Student: The target is a DUF3263 domain-containing protein from Nocardioides.

Target sequence: MEAITEGLTEFDREILELERQWWKYPAAKESAIRERWDISATRYYQLLNVLIDRPEALEYDPMLVRRLHRVRDARRDRRSQDRALST

Starting minibinder: SDEEEAERLLRIAKQYLKQFSQFKEDVREAAREHDEDEKDEKIKRLMKIVEKLARRLKRSIGEDDREEAIKILKKLFKLADKLYDLLEELQ

Predicted complex (target, then binder):
């Protein structure tokens, strides 16, 4: 029986549930993504970035989504600093 | 509005409780991958505090005390941030 959170599709929830796992090897994560949805890692992360900004995602798994925001923000900050230092 | 944000936070609090068992399992799984007794004890202490707050959150929701439920949820957010920081240091 499906349990559906308002505003999130089954695809959206499956993405978040895959992110809950602590992937030791990036290649294993990318293989799981391709096996499950037949999409590239690049496409997957594009979809993930859009998904975690939706209020419905935060309501679905608040602790995971807050963690994913923190990881993304830290990566953006490092990239901005690296660009400034490299020019 | 303030009322819309309060209702949104209350929905988040209820969802947090629904998934609390899964959250605990995720923390245990992440902690299992290394062998540092001091950080394991910090993680265990934080999880005990989180569990106490989750029980108080459930009580607040059952008593229709929305202001208290939101206050507890905000404390839970801060503790979860600390917990994930500890788990990331272990990686």
């Amino acid at each position: 029986m499906e349990a559906i959170t308002e505003g999130l599709t089954e695809f959206d929830r499956e993405i978040l549930e895959l992110e809950r796992q602590w992937w030791k090897y990036p290649a294993a994560k990318e293989s799981a993504i391709r096996e499950r949805w037949d999409i590239s890692a690049t496409r997957y992360y594009q979809l993930l970035n859009v998904l975690i900004d939706r209020p419905e995602a935060l309501e679905y798994d608040p602790m995971l989504v807050r963690r994913l925001h923190r990881v993304r923000d830290a990566r953006r900050d490092r990239r901005s600093q690296d660009r400034a230092l490299s020019t | 509005s303030d009322e819309e944000e309060a209702e949104r936070l209350l929905r988040i609090a209820k969802q947090y409780l629904k998934q609390f068992s899964q959250f605990k399992e995720d923390v245990r799984e992440a902690a299992r991958e290394h062998d540092e007794d001091e950080k394991d004890e910090k993680i265990k202490r934080l999880m005990k505090i989180v569990e106490k707050l989750a029980r108080r959150l459930k009580r607040s929701i059952g008593e229709d005390d929305r202001e208290e439920a939101i206050k507890i949820l905000k404390k839970l957010f801060k503790l979860a941030d600390k917990l994930y920081d500890l788990l990331e240091e272990l990686q």

Tutor: All structures and binding effects here are model predictions, and none is an experimental finding.

Student: The first trial makes F77Y, A80E, D81M and Q91E in the binder. What happens?

Tutor: F77 packs against target P62, M63 and R66, and D81 forms a salt bridge with target R66. A80 and Q91 only graze the target. Predicted affinity is lower, so the starting design stays the baseline. No reliable pose emerges, though losing the bridge and putting charge near target M63 may both contribute.

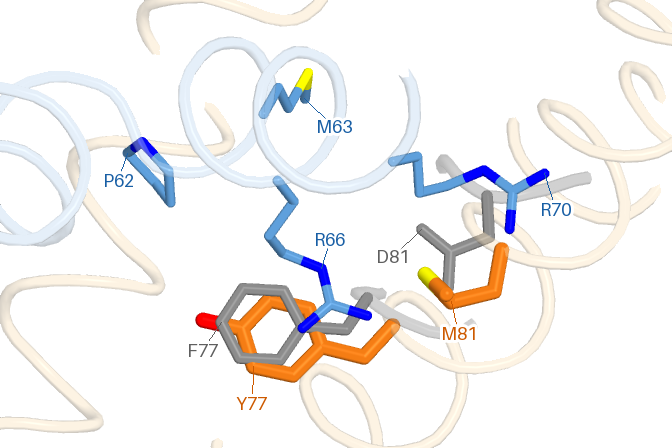
Binder F77Y and D81M near target P62, M63, R66 and R70, with old side chains gray, new ones orange and target residues blue. In every panel, a dashed line is a polar contact in that particular model; the text counts only contacts that most of the models share.

Student: What about Q15R, Q19Y, A30W and Y84L?

Tutor: Q15 and Q19 hydrogen-bond to the backbone of target Y60, while A30 and Y84 touch target W22. The set is expected to hurt and is dropped. The binder cannot be placed confidently, leaving the cause open.

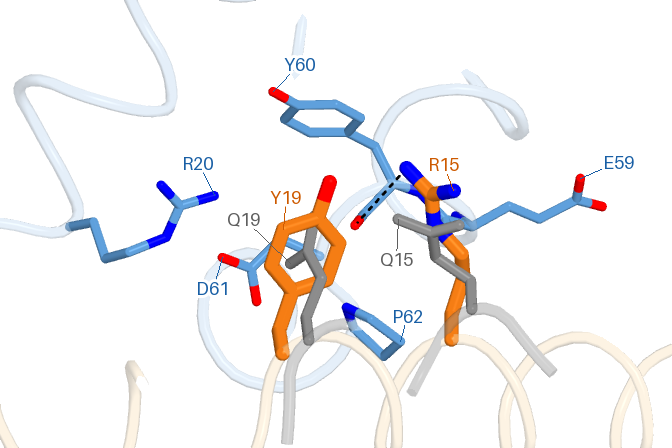
Binder Q15R and Q19Y near target R20 and E59 through P62.

Student: Next come R8F, I12V, Q19N and K75E.

Tutor: R8 pairs with target E59, I12 packs on target L58, E59 and P62, and Q19 bonds to target Y60. K75 has no stable contact. This is expected to enhance affinity and becomes the baseline. F8 rests on target P55 and L58, V12 keeps its predecessor's partners, and N19 hydrogen-bonds to target D61. Covering nonpolar surface may outweigh an exposed salt bridge, but no substitution is isolated.

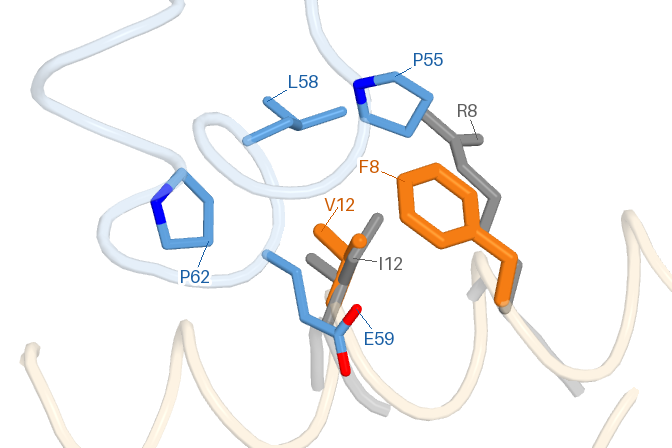
Binder I12V and R8F beside target P55, L58, E59 and P62.

Student: And Q15H, F23V, D81S and E89D?

Tutor: Q15 lies against target E59, Y60 and P62, F23 against target M63, and D81 bridges to target R66. E89 has no regular partner. Predicted affinity is much lower, so the baseline stands. There is no dependable pose; shrinking F23 and neutralizing D81 are plausible causes.

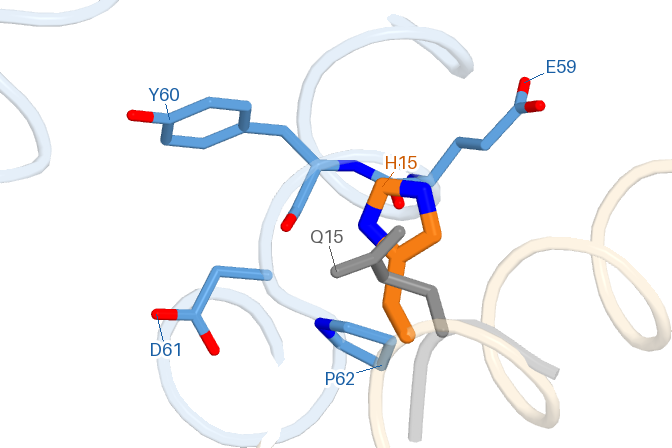
Binder Q15H, overlaid on the earlier pose, near target E59 through P62.

Student: How do F20A, F77L, L87I and L90I fare?

Tutor: F77 packs on target P62 and R66, L87 brushes target W22, and L90 meets target V71 and A74. F20 has no steady contact. These are expected to reduce affinity and are discarded. I87 packs on target W22, but L77 only grazes target R66 and I90 loses its partners, suggesting a net loss of packing.

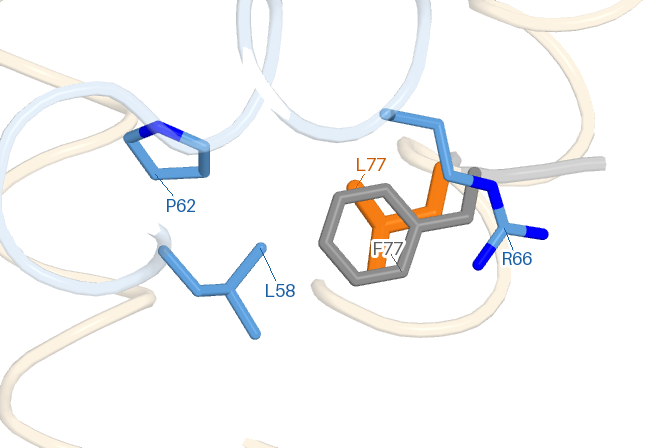
Binder F77L near target L58, P62 and R66.

Student: What does F77M do alone?

Tutor: It replaces the ring against target P62 and R66. It is expected to hurt badly and is not kept. No reliable pose remains, but a flexible methionine probably cannot replace that broad, rigid surface.

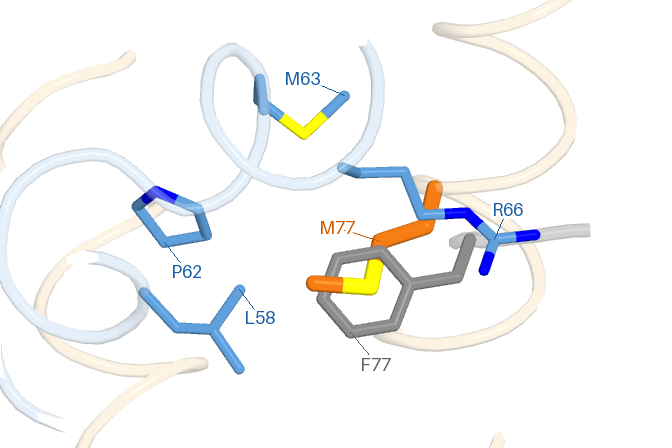
Binder F77M near target L58, P62, M63 and R66.

Student: And Y16L alone?

Tutor: Y16 packs on target M63. Predicted affinity is much higher, making this the baseline. L16 touches both target P62 and M63, and binder D26 gains a salt bridge to target R20. A compact side chain without a hydroxyl probably fits this nonpolar patch better.

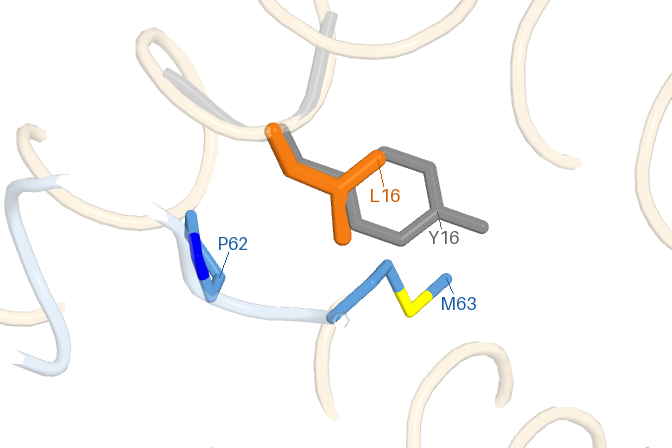
Binder Y16L beside target P62 and M63.

Student: Now take R11E, L76K, L87F and E89A.

Tutor: R11 bridges to target E59, L76 skims target M63, L87 packs on target W22, and E89 has no lasting contact. The combination is expected to reduce affinity sharply and is dropped. Without a trustworthy pose, repulsion between binder E11 and target E59 is only a possibility.

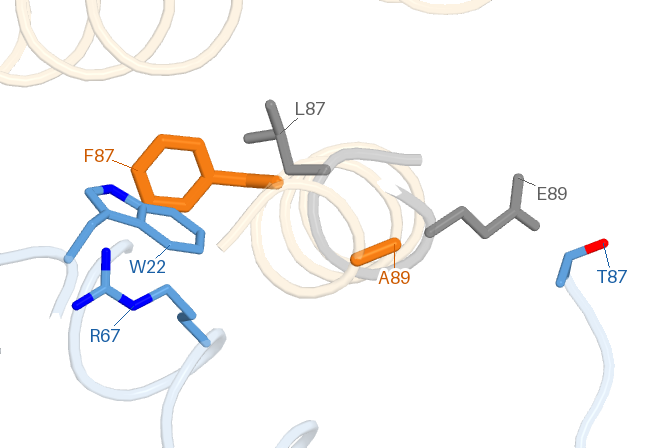
Binder L87F and E89A, overlaid on the earlier pose, with target W22, R67 and T87.

Student: What if D26K reverses a charge?

Tutor: D26 forms that salt bridge with target R20. Predicted affinity is about the same, so the baseline holds. The backbone of K26 hydrogen-bonds to target W22, and binder Q22 bonds to target R20, perhaps compensating.

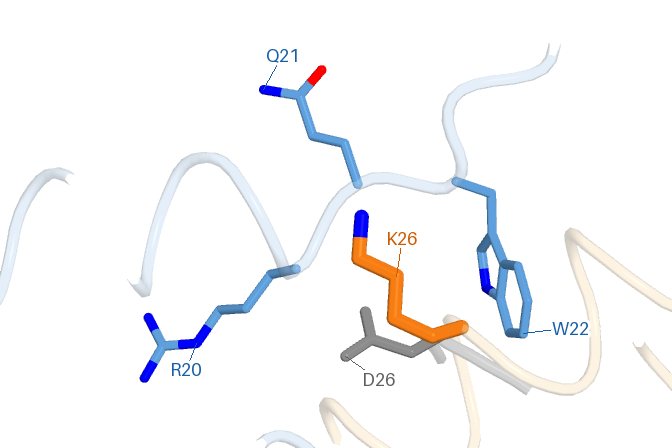
Binder D26K near target R20, Q21 and W22.

Student: Then R11V, E33D, A80M and E88N?

Tutor: R11 and E33 bridge to target E59 and K24, respectively. A80 packs on target M63, and E88 grazes target W22 and V71. These are expected to hurt greatly and are rejected. V11 and M80 still touch their partners, but both bridges disappear and binder L16 leaves target P62. Lost charge pairing and crowding by M80 could both matter.

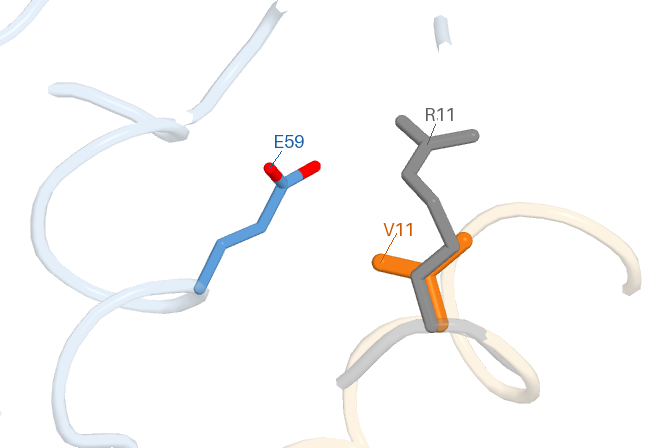
Binder R11V beside target E59.

Student: How does F77M behave with L16 present?

Tutor: F77 here touches target P62, M63 and R66. Predicted affinity is again far lower, and phenylalanine stays. M77 loses target M63 while binder L16 loses target P62, suggesting that the ring supports neighboring packing too.

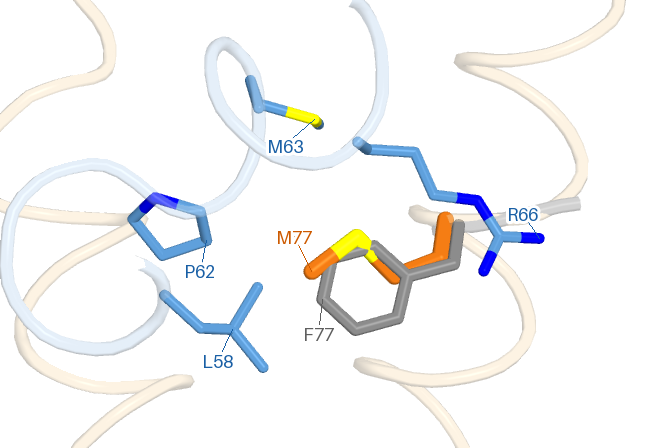
Binder F77M with target L58, P62, M63 and R66.

Student: What about D26E?

Tutor: D26 pairs with target R20. Little change in affinity is expected, and the baseline remains. E26 keeps the bridge but approaches the negative target D61, so its extra reach seems to bring no net benefit.

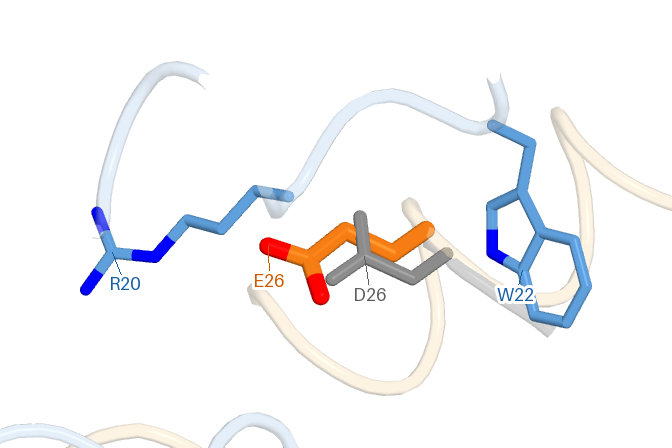
Binder D26E near target R20 and W22.

Student: Consider F8V, Q15H, F77V and Y84F.

Tutor: F8 covers target P55 and L58, Q15 lies along target E59, Y60 and P62, and F77 meets target P62, M63 and R66. Y84 packs on target W22 and R67 and bonds to target M63's backbone. Predicted affinity is much lower, so none is carried forward. F84 spreads its contacts and H15 bonds to target E59's backbone, but V8 loses contact and V77 retains only target R66. Removing those two rings probably dominates.

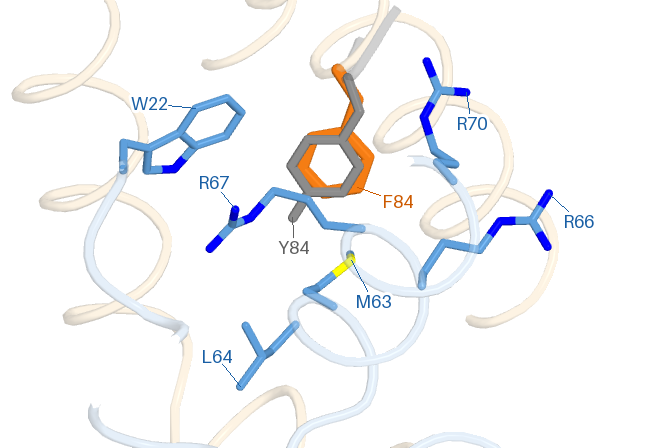
Binder Y84F among target W22, M63, L64, R66, R67 and R70.

Student: And Q15K, D26K, D37H and Y84F?

Tutor: Q15 and Y84 start with those same contacts, D26 pairs with target R20, and D37 has no steady partner. The set is expected to help and becomes the baseline. K15 bonds to target Y60's backbone, K26 to target Q21's, and F84 packs on target W22, M63, R66, R67 and R70. The more hydrophobic ring may suit the arginines' nonpolar stems. D26K was neutral alone, but credit cannot be pinned on any one substitution.

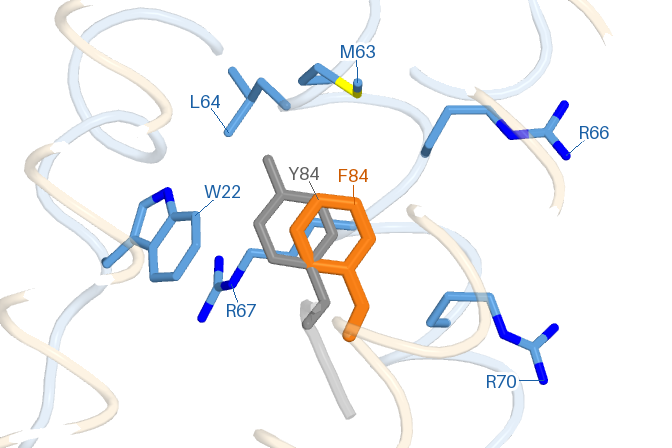
Binder Y84F with target W22, M63, L64, R66, R67 and R70.

Student: What does F8Y change?

Tutor: F8 sits on target P55 and L58. Predicted affinity is essentially unchanged, so F8 stays. Y8 keeps its packing on target P55 and bonds to that residue's backbone but loses target L58, apparently an even trade.

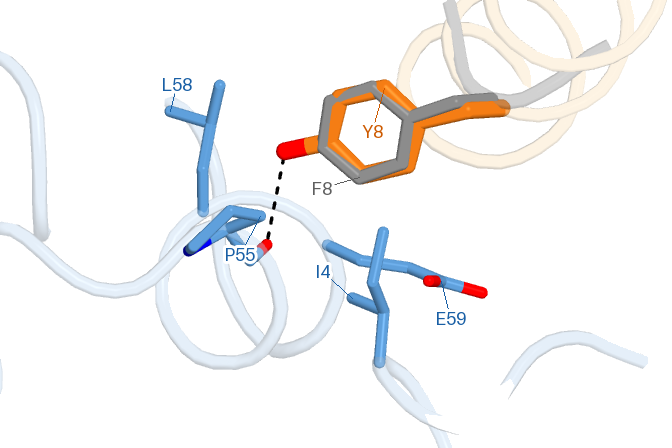
Binder F8Y near target I4, P55, L58 and E59.

Student: How about V12L, N19K, A80K and L87E?

Tutor: V12 packs on target L58, E59 and P62, A80 on target M63, and L87 on target W22. N19 touches the target only lightly. This is expected to reduce affinity greatly and is discarded. No convincing pose results; charges at two nonpolar contacts are a likely problem.

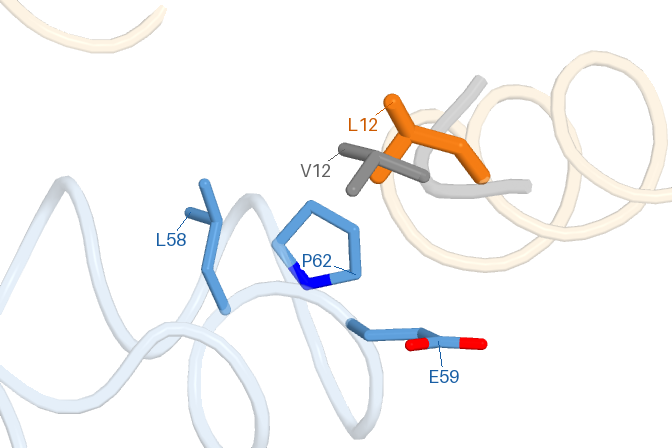
Binder V12L, overlaid on the earlier pose, near target L58, E59 and P62.

Student: And E4M?

Tutor: E4 has no stable target contact. It is expected to neither help nor hurt, and the baseline stays. M4 finds no steady partner either, which probably explains the indifference.

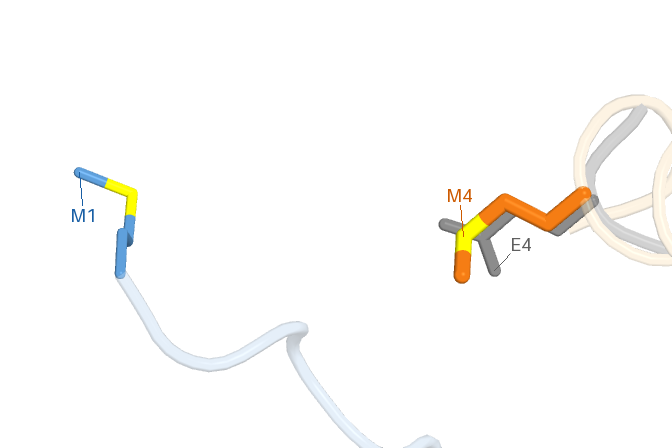
Binder E4M with target M1.

Student: What follows from R11F, K26H, E33Q and F77L?

Tutor: R11 bridges to target E59, K26 contacts target Q21 and W22, E33 brushes target K24, and F77 packs on target P62 and R66. Predicted affinity is far lower, so these are dropped. H26 packs on target R20 and W22, but F11 cannot form the bridge and L77 loses target P62. Binder F8 and V12 also shed contacts, suggesting a looser fit.

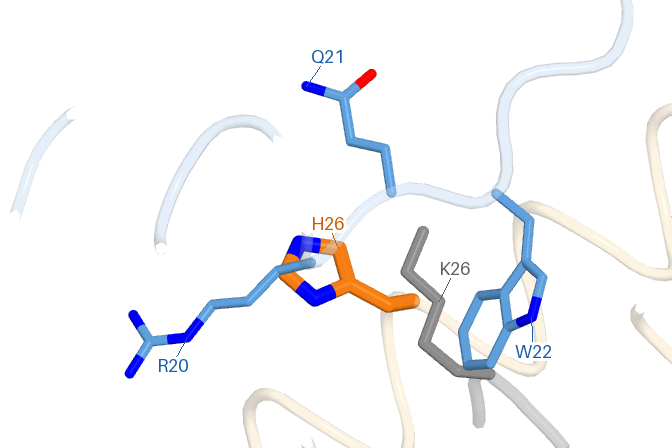
Binder K26H near target R20, Q21 and W22.

Student: And E4V, F23Y, A80G and E88P?

Tutor: F23 and A80 pack on target M63, E88 touches target A74, and E4 has no regular partner. Together they are expected to hurt and are not kept. Y23 retains target M63, but G80 hardly reaches it, binder F84 leaves it, and P88 loses contact. Glycine and proline may also destabilize the binder's third helix.

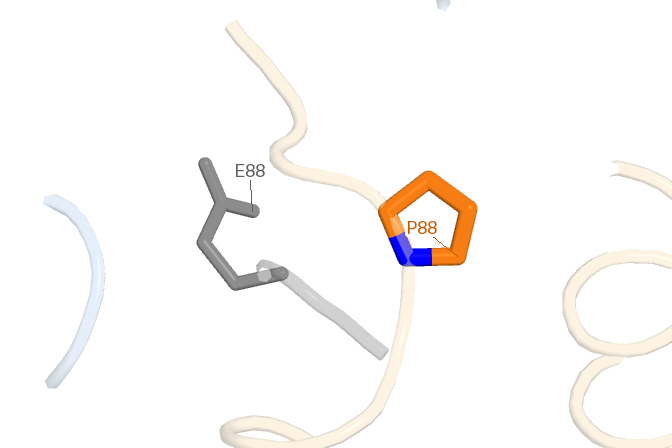
Binder E88P, with the old binder overlaid on the new pose and no target residue close enough to draw.

Student: Which design is best overall?

Tutor: The baseline carrying R8F, I12V, Q15K, Y16L, Q19N, D26K, D37H, K75E and Y84F. Its predicted affinity is much higher than the starting design's, and its interface is confidently modelled.

Final sequence: SDEEEAEFLLRVAKKLLKNFSQFKEKVREAAREHDEHEKDEKIKRLMKIVEKLARRLKRSIGEDDREEAIKILKELFKLADKLFDLLEELQ

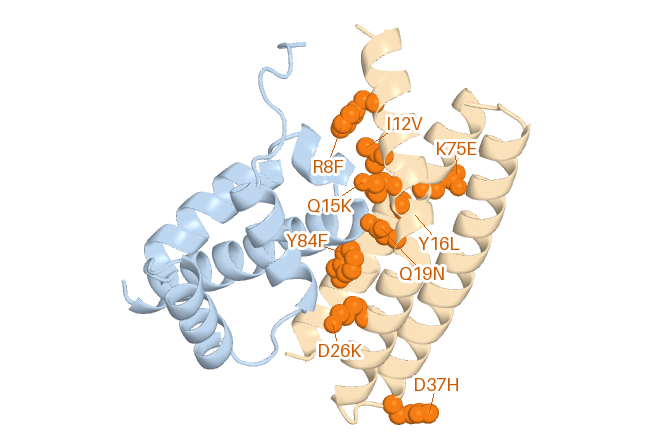
The final complex, with the target pale blue, the binder pale orange and side chains that differ from the start as orange spheres.

Student: What does this target want from a binder?

Tutor: The predictions favor nonpolar packing around target P62 and M63, supplied by the binder's first and third helices. Single substitutions give the clearest evidence: leucine over tyrosine at binder position 16, and phenylalanine over methionine at 77. Binder V12, F23 and a small A80 complete this patch.

They also favor phenylalanine or tyrosine at binder position 8 by target P55, with nonpolar F84 and L87 against target W22. Around this packing, binder R11 pairs with target E59, D81 and D85 with target R66 and R70, and K15 with target Y60's backbone. Support for most of these comes from grouped substitutions or contacts alone. Binder positions 4 and 26 appear tolerant.

The predictions argue against replacing F77 and, less directly, against removing the charges of R11 or D81, adding bulk or charge at 80, or putting glycine or proline into the third helix.